Q: The target is a GIY-YIG domain-containing protein from the Patescibacteria group.

Target sequence: MTFVYIIKCRNGVYYTGITWNLEKRIKEHNLGIKTPIQKSRRPVRLVYWEKFENRKEAAKREREIKGWRREKKEKLIKSKKFIPRYLG

Starting minibinder sequence: SFLEEFLEFLEYLKESAKSLREARKDVRSAVKDAIEILKEEGREELIPEVKALARRIIEEFKAQNQ

This is the structural model for those sequences.
């Protein structure tokens, strides 16, 4: 089980990633553990997630989303009706 | 569909919860959010199904964590 996700940084920038565990990964970002997210951009919050059974398909989706302009990412984010409150 | 998306979210909450108390709290919040969306979209006829899915998820959590 693999997740593609988008987080929103404190400065409003979006970051797209892939993980086996949403809760653990969001905590890592906010704690500065193995993350490209600079301290000045924390805390981050989860704004989108998508579940995949196949890691290869998740990686393809991640690459696709990373290439999108901000407006297209925002349309995707707005379409997501349910985000775990403790991560968003 | 709305109900499919909601069920997927409930399944995520079930697998993530560390206790029955946490599961009930998270699921209750999800039901509240789902009902608000349905009311805004004029789809209140789906509220009974939202509640039924929530009850099923809690029973599954209890069965899996005995």
């Amino acid at each position: 089980m693999t997740f593609v996700y988008i987080i929103k940084c404190r400065n409003g920038v979006y970051y797209t990633g892939i993980t086996w565990n949403l809760e653990k990964r969001i905590k890592e970002h906010n704690l500065g553990i193995k993350t490209p997210i600079q301290k000045s951009r924390r805390p981050v919050r989860l704004v989108y997630w998508e579940k995949f059974e196949n890691r290869k398909e998740a990686a393809k989706r991640e690459r696709e989303i990373k290439g999108w302009r901000r407006e297209k990412k925002e349309k995707l984010i707005k379409s997501k009706k349910f985000i775990p409150r403790y991560l968003g | 569909s709305f109900l499919e998306e909601f069920l997927e979210f409930l399944e995520y909450l079930k697998e993530s919860a560390k206790s029955l108390r946490e599961a009930r709290k998270d699921v209750r919040s999800a039901v509240k959010d789902a009902i608000e969306i349905l009311k805004e979209e004029g789809r209140e006829e789906l509220i009974p199904e939202v509640k039924a899915l929530a009850r099923r998820i809690i029973e599954e959590f209890k069965a899996q964590n005995q």

A: All structures and binding effects discussed here are inferred by computation, and none is measured.

Q: What do the binder mutations E8K and D33E do?

A: They bring a large predicted loss. In the parent, Glu8 on helix 1 rests against target Trp49, and Asp33 on helix 2 forms a salt bridge with target Arg85. Reversing one charge or lengthening the other side chain could disturb these contacts, but the variant has no reliable pose to show which.

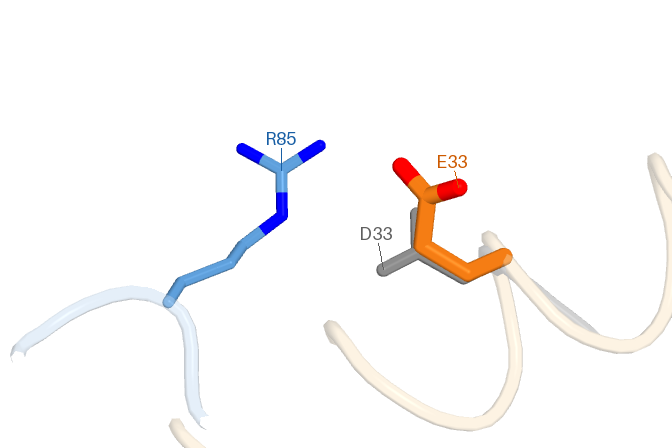
D33E is overlaid on the parent's pose near target Arg85, with the old side chain gray, the new one orange and the target blue. Dashes in these pictures mark polar contacts in a single prediction; the text counts only contacts that most of the models share.

Q: What about E5Y with D26N?

A: Predicted affinity falls, so the parent stays. Binder Glu5 lies against target Lys81 and Phe82 and hydrogen-bonds to the Lys81 backbone, while binder Asp26 only grazes target Tyr86. Tyrosine may be unable to reproduce that bond, though the new placement is uncertain and either mutation could contribute.

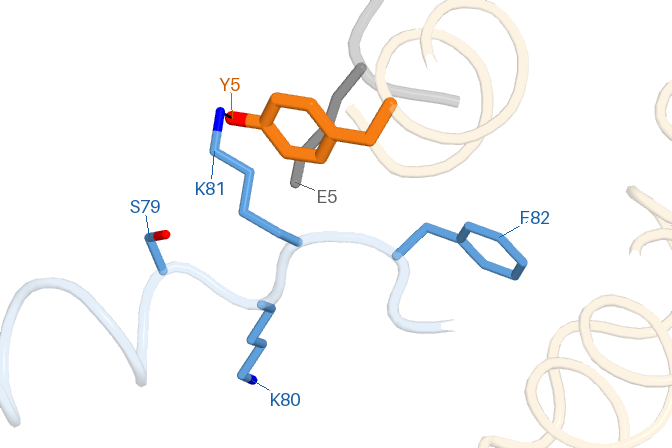
E5Y is shown with target Ser79, Lys80, Lys81 and Phe82.

Q: How does A34V fare alone?

A: It is predicted to bind far more weakly. Ala34, on the binder's second helix, touches target Phe82, as do binder Phe2, Phe6, Phe9 and Ile37. No dependable complex emerges, but a plausible reading is that branched valine crowds this hydrophobic cluster.

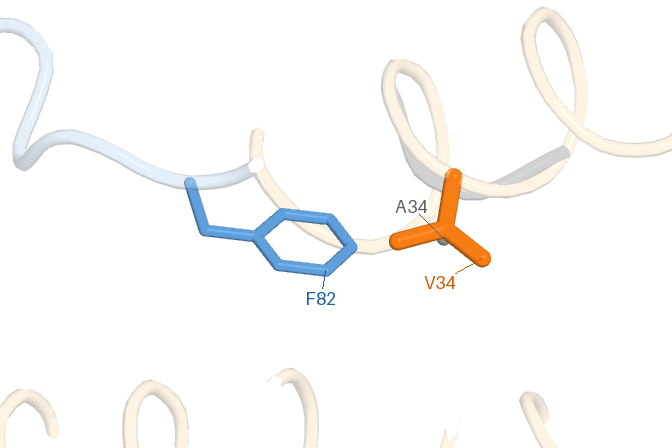
A34V is laid onto the parent's pose beside target Phe82.

Q: And K51R with Q64E?

A: Predicted affinity is essentially unchanged, and the mutations are not kept. Both sit on binder helix 3, where neither the old nor the new side chains make lasting contact with the target.

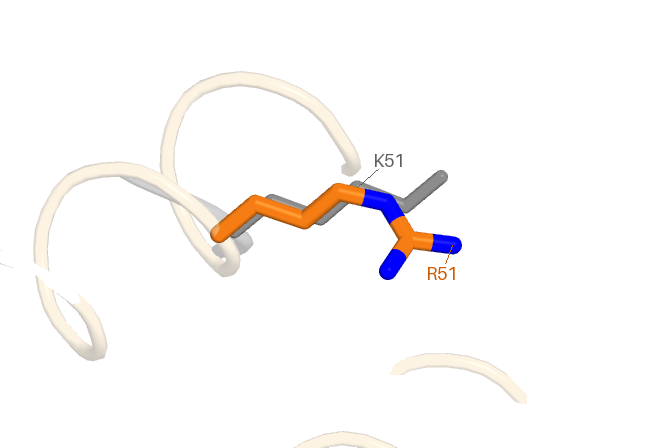
K51R is shown with no target residue near enough to draw.

Q: What happens with Y12V?

A: Predicted affinity falls steeply. The parent's Tyr12, on helix 1, lies against target Phe3, Leu22, Trp49 and Pro84. Valine lacks both its reach and its polar group, and suits helices poorly. Any of these might matter, since the model cannot place the variant with confidence.

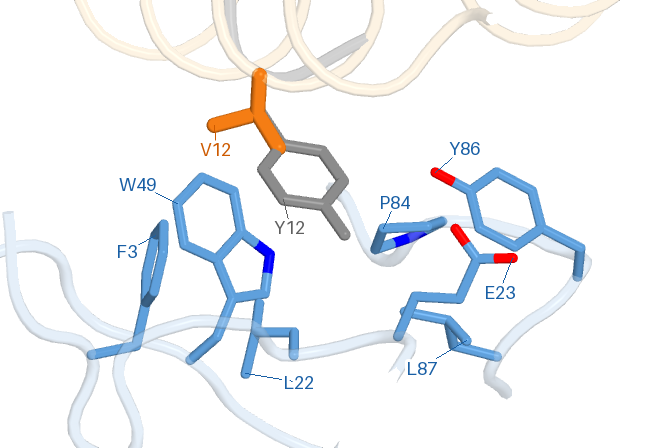
Y12V is overlaid on the parent's pose among target residues including Phe3, Leu22, Trp49 and Pro84.

Q: This round pairs E8D with E41F. What follows?

A: A large predicted loss follows, with no settled pose. Aspartate shortens the binder side chain that reaches target Trp49, and phenylalanine cannot keep the salt bridge from binder Glu41 to target Lys81. The two effects cannot be separated.

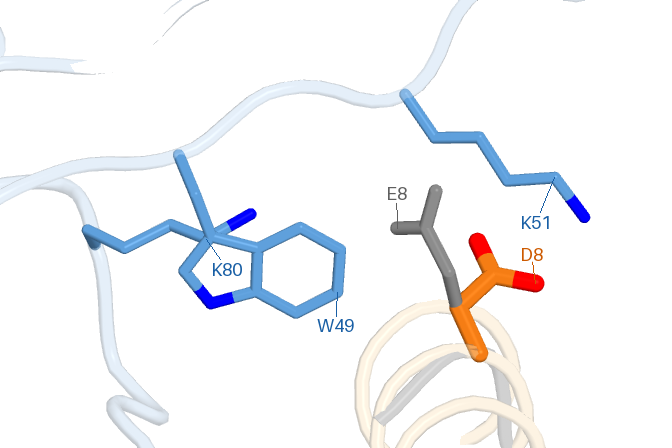
E8D is placed on the parent's pose with target Trp49, Lys51 and Lys80.

Q: What do A30Y and I37M do?

A: The design is much less likely to bind, by the model. On binder helix 2, Ala30 just brushes target Phe82, and Ile37 sits against it. A bulky tyrosine could crowd that ring, or flexible methionine could fit it less snugly, but the variant's geometry is unresolved.

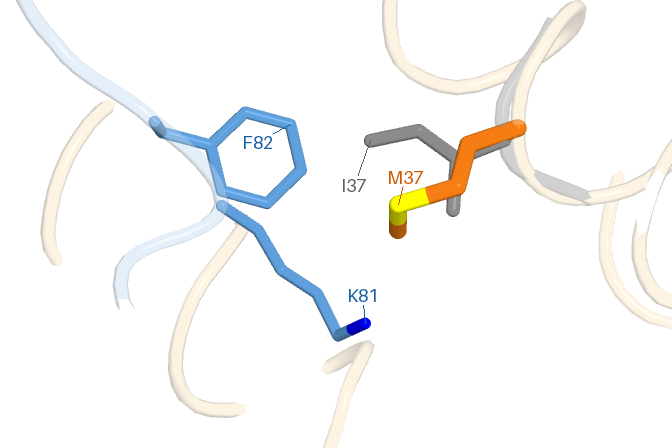
I37M is overlaid on the parent's pose near target Lys81 and Phe82.

Q: How about E5P and E8V?

A: Predicted affinity drops sharply. Proline cannot make binder Glu5's hydrogen bond to the target Lys81 backbone, and valine replaces the glutamate resting on target Trp49. Both may also destabilize helix 1, although no trustworthy pose supports a specific explanation.

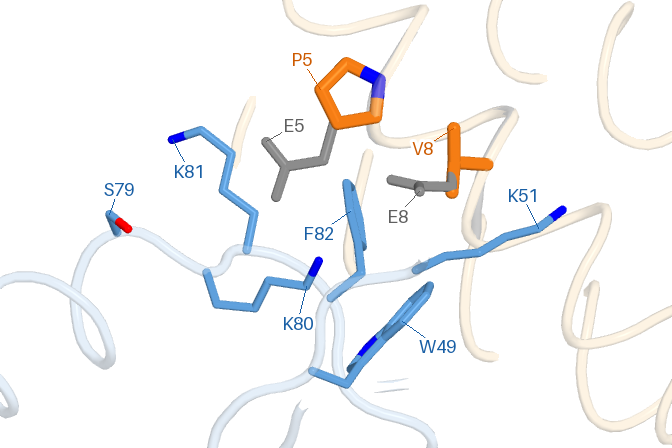
E5P and E8V are laid onto the parent's pose near target residues including Trp49, Lys51, Lys81 and Phe82.

Q: What does Y12N do?

A: It gives a large predicted gain and becomes the parent. Of tyrosine's partners on the target, Asn12 keeps only Phe3, and the binder shifts. Binder Glu5 trades packing against target Phe82 for a hydrogen bond to its backbone, and also reaches target Lys80. Binder Phe9 leaves target Ile83 and meets Leu22, while binder Lys18 loses its salt bridge to target Glu23. The benefit probably comes from this reseating of helix 1 more than from asparagine's own contact.

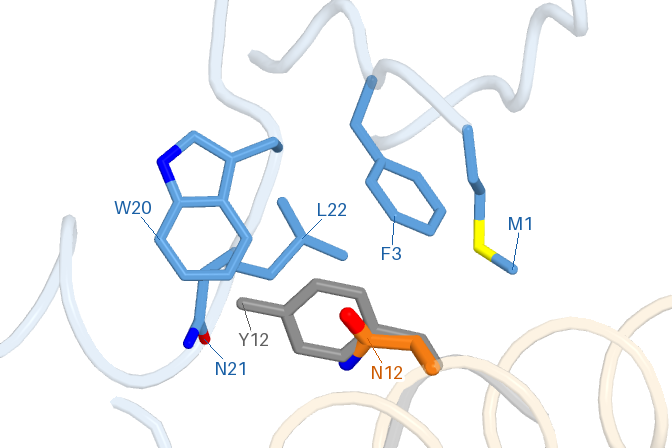
Y12N is shown with the old binder laid onto the new pose, beside target Met1, Phe3, Trp20, Asn21 and Leu22.

Q: From that parent, what comes of N12Y with K32R?

A: The pair is predicted to bind much more weakly and is dropped. Tyr12 again touches target Phe3, Leu22, Trp49 and Pro84, and the pose shifts. Binder Asp33 and Glu41 gain salt bridges to target Arg85 and Lys81, but binder Glu5 and Phe9 lose their newly won contacts. Binder Arg32 also puts positive charge near target Arg85, where lysine has no steady contact. Repulsion, the shift or both may be responsible.

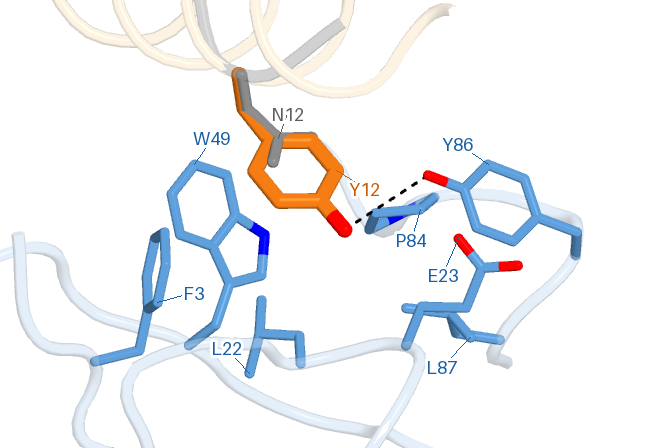
N12Y is shown with the old binder laid onto the new pose, near target residues including Phe3, Leu22, Trp49 and Pro84.

Q: What about F6M and A30L?

A: The predicted loss is large, and the placement uncertain. Binder Phe6 leans on target Phe82, while binder Ala30 skims target Phe82 and Tyr86. Methionine gives up an aromatic partner for Phe82, and leucine may need more room than exists there.

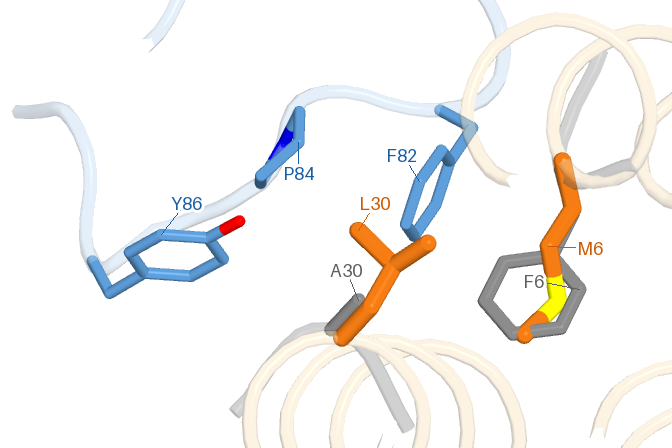
A30L and F6M appear with target Phe82, Pro84 and Tyr86.

Q: And E5Q alone?

A: Predicted affinity falls a long way. Like glutamate, binder Gln5 touches target Lys80 and Lys81 and hydrogen-bonds to the backbone of Lys81 and Phe82, so the contacts do not explain the result. The likely difference is the missing negative charge beside those lysines.

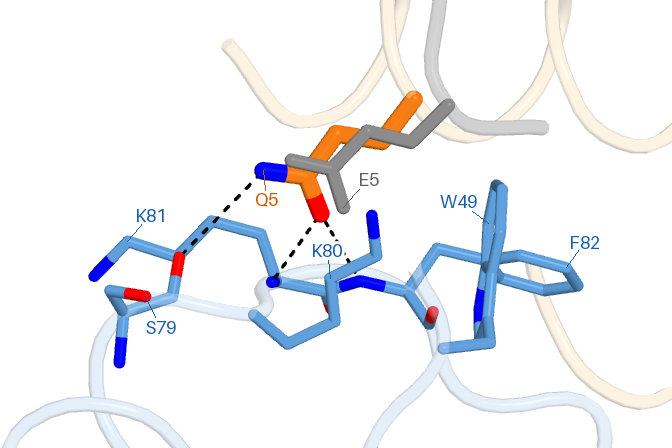
E5Q is shown with target Trp49, Ser79, Lys80, Lys81 and Phe82.

Q: How do F9Y and A34F fare?

A: By the model, binding becomes far less likely, and no clear pose remains. Binder Phe9 nestles among target Leu22, Trp49, Phe82, Pro84, Tyr86 and Leu87, a largely nonpolar pocket where a hydroxyl may be costly. Replacing binder Ala34 with a ring could also crowd target Phe82, as valine there seems to.

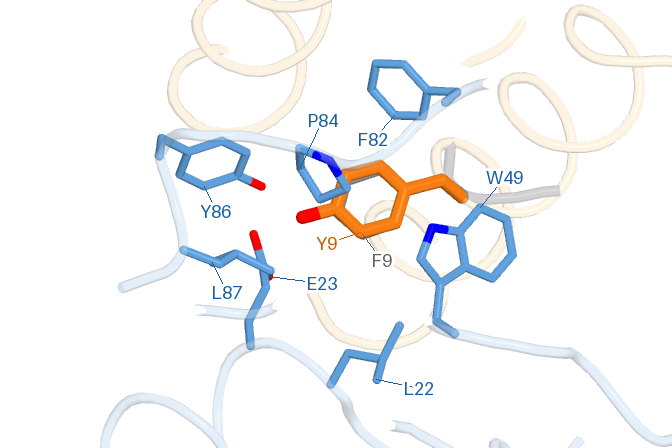
F9Y is overlaid on the parent's pose amid target residues including Leu22, Trp49, Phe82 and Pro84.

Q: What happens with F2W and N12L?

A: They produce a large predicted loss. Binder Phe2 lies along target Lys81 and Phe82, where tryptophan may be too bulky. Leucine removes the polar amide of binder Asn12 beside target Phe3. With no reliable structure, both explanations remain tentative.

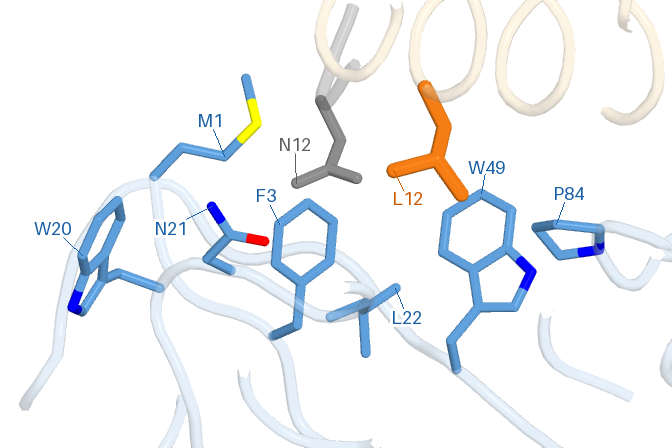
N12L appears with target residues including Phe3, Asn21, Leu22 and Trp49.

Q: What about N12Q with S16I?

A: This variant is predicted to bind far more weakly. Glutamine lengthens the binder side chain touching target Phe3, and isoleucine adds nonpolar bulk where binder Ser16 lightly meets target Asn21 and Glu23. Either might unsettle helix 1, but the new contacts cannot be established.

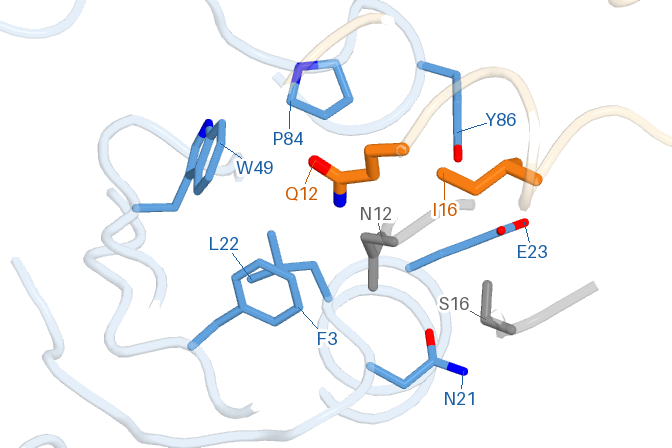
N12Q and S16I are shown near target residues including Phe3, Asn21 and Glu23.

Q: And E8S with D33Y?

A: Predicted affinity falls heavily, without a convincing pose. In this parent, Glu8 touches target Trp49 and Lys51, and Asp33 hydrogen-bonds to the backbone of target Arg85 and Tyr86. Serine may be too short for the first job, and tyrosine too large to stand in for a compact carboxylate.

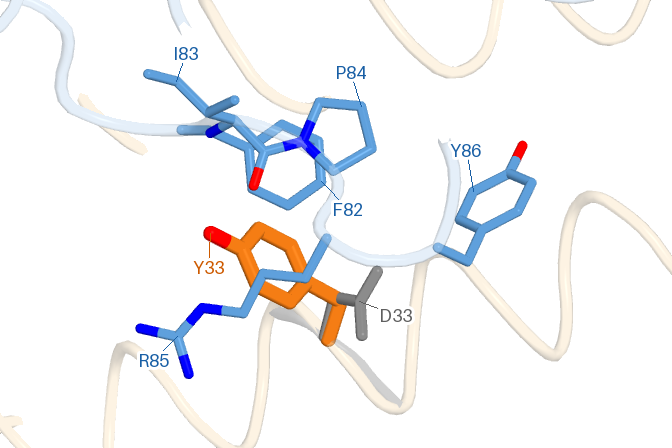
D33Y is laid onto the parent's pose beside target Phe82, Ile83, Pro84, Arg85 and Tyr86.

Q: What do D26S and E45S do?

A: Predicted affinity rises, and both join Asn12 in the new parent. Binder Asp26 sits against target Glu23, acid beside acid, whereas Ser26 hydrogen-bonds to it. Binder Asp33 also gains contact with target Pro84. Position 45 on helix 3 has no stable target contact either way, so relief of repulsion at 26 is the likelier cause, though it is not tested alone.

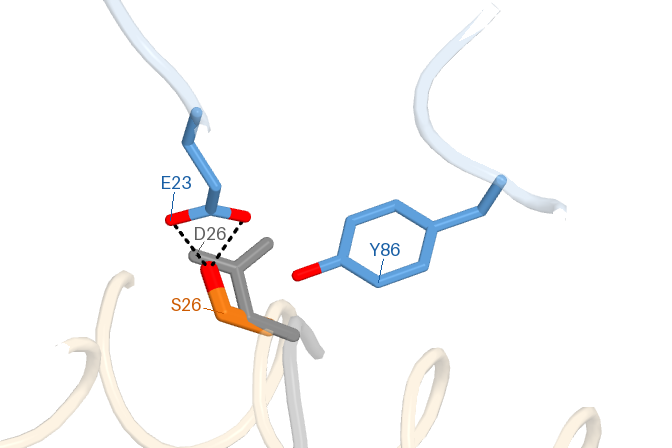
D26S is shown with target Glu23 and Tyr86.

Q: How does N12Y with S29N fare?

A: The design is predicted to bind more tightly, and both mutations are kept. Where Asn12 touches only target Phe3, Tyr12 also reaches Met1, Asn21 and Leu22, hydrogen-bonding to Asn21 and the Leu22 backbone. This differs from its earlier seat by target Trp49 and Pro84, which may explain the different outcome.

Binder Asn29 touches target Tyr86 as serine does, and could contribute too. Binder Asp33 gains packing against that tyrosine. Meanwhile, binder Glu5 loses contact with target Trp49, and target Glu23 loses its contact with binder Leu13 and its hydrogen bond with binder Ser26.

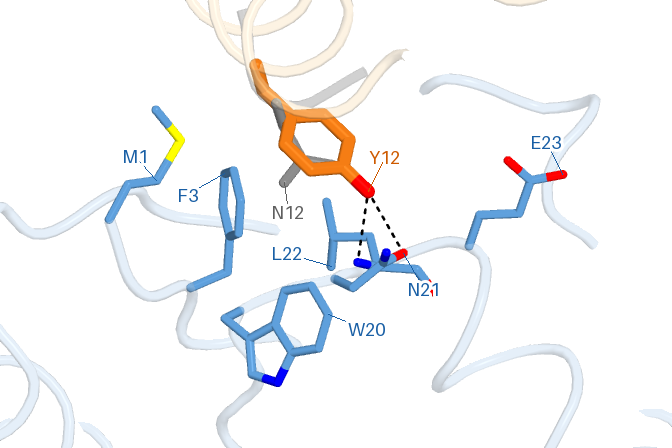
N12Y appears with target Met1, Phe3, Trp20, Asn21, Leu22 and Glu23.

Q: Which design is best overall?

A: That one, with a large predicted gain over the start and a confidently modelled interface. It carries D26S, S29N and E45S, with position 12 back to tyrosine.

Final sequence: SFLEEFLEFLEYLKESAKSLREARKSVRNAVKDAIEILKEEGRESLIPEVKALARRIIEEFKAQNQ

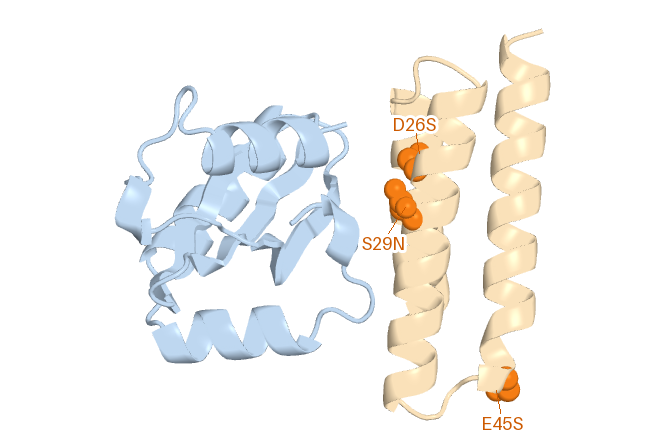
The final complex has the target in pale blue and the binder in pale orange, with side chains that differ from the start as orange spheres.

Q: What does this target want from a binder?

A: The predictions favor a close hydrophobic fit around target Phe82, made by binder Phe2, Phe6, Phe9, Ile37 and a small Ala34, with Phe9 also reaching target Leu22 and Trp49. Around that core they favor acids on the binder: Glu5 for target Lys80 and the nearby backbone, Glu8 by target Trp49 and Lys51, Asp33 for the backbone of target Arg85 and Tyr86, and Glu40 for a salt bridge with Arg85.

Binder position 12 depends on context. Asparagine accompanies the favored shift in pose, and tyrosine does well in the design where it hydrogen-bonds to target Asn21 and Leu22. A neutral serine appears to suit position 26.

The clearest things to avoid, from single mutations, are neutralizing Glu5 and putting valine at 12 or 34. Paired mutations argue more tentatively against extra bulk around target Phe82, negative charge near target Glu23 and positive charge near target Arg85.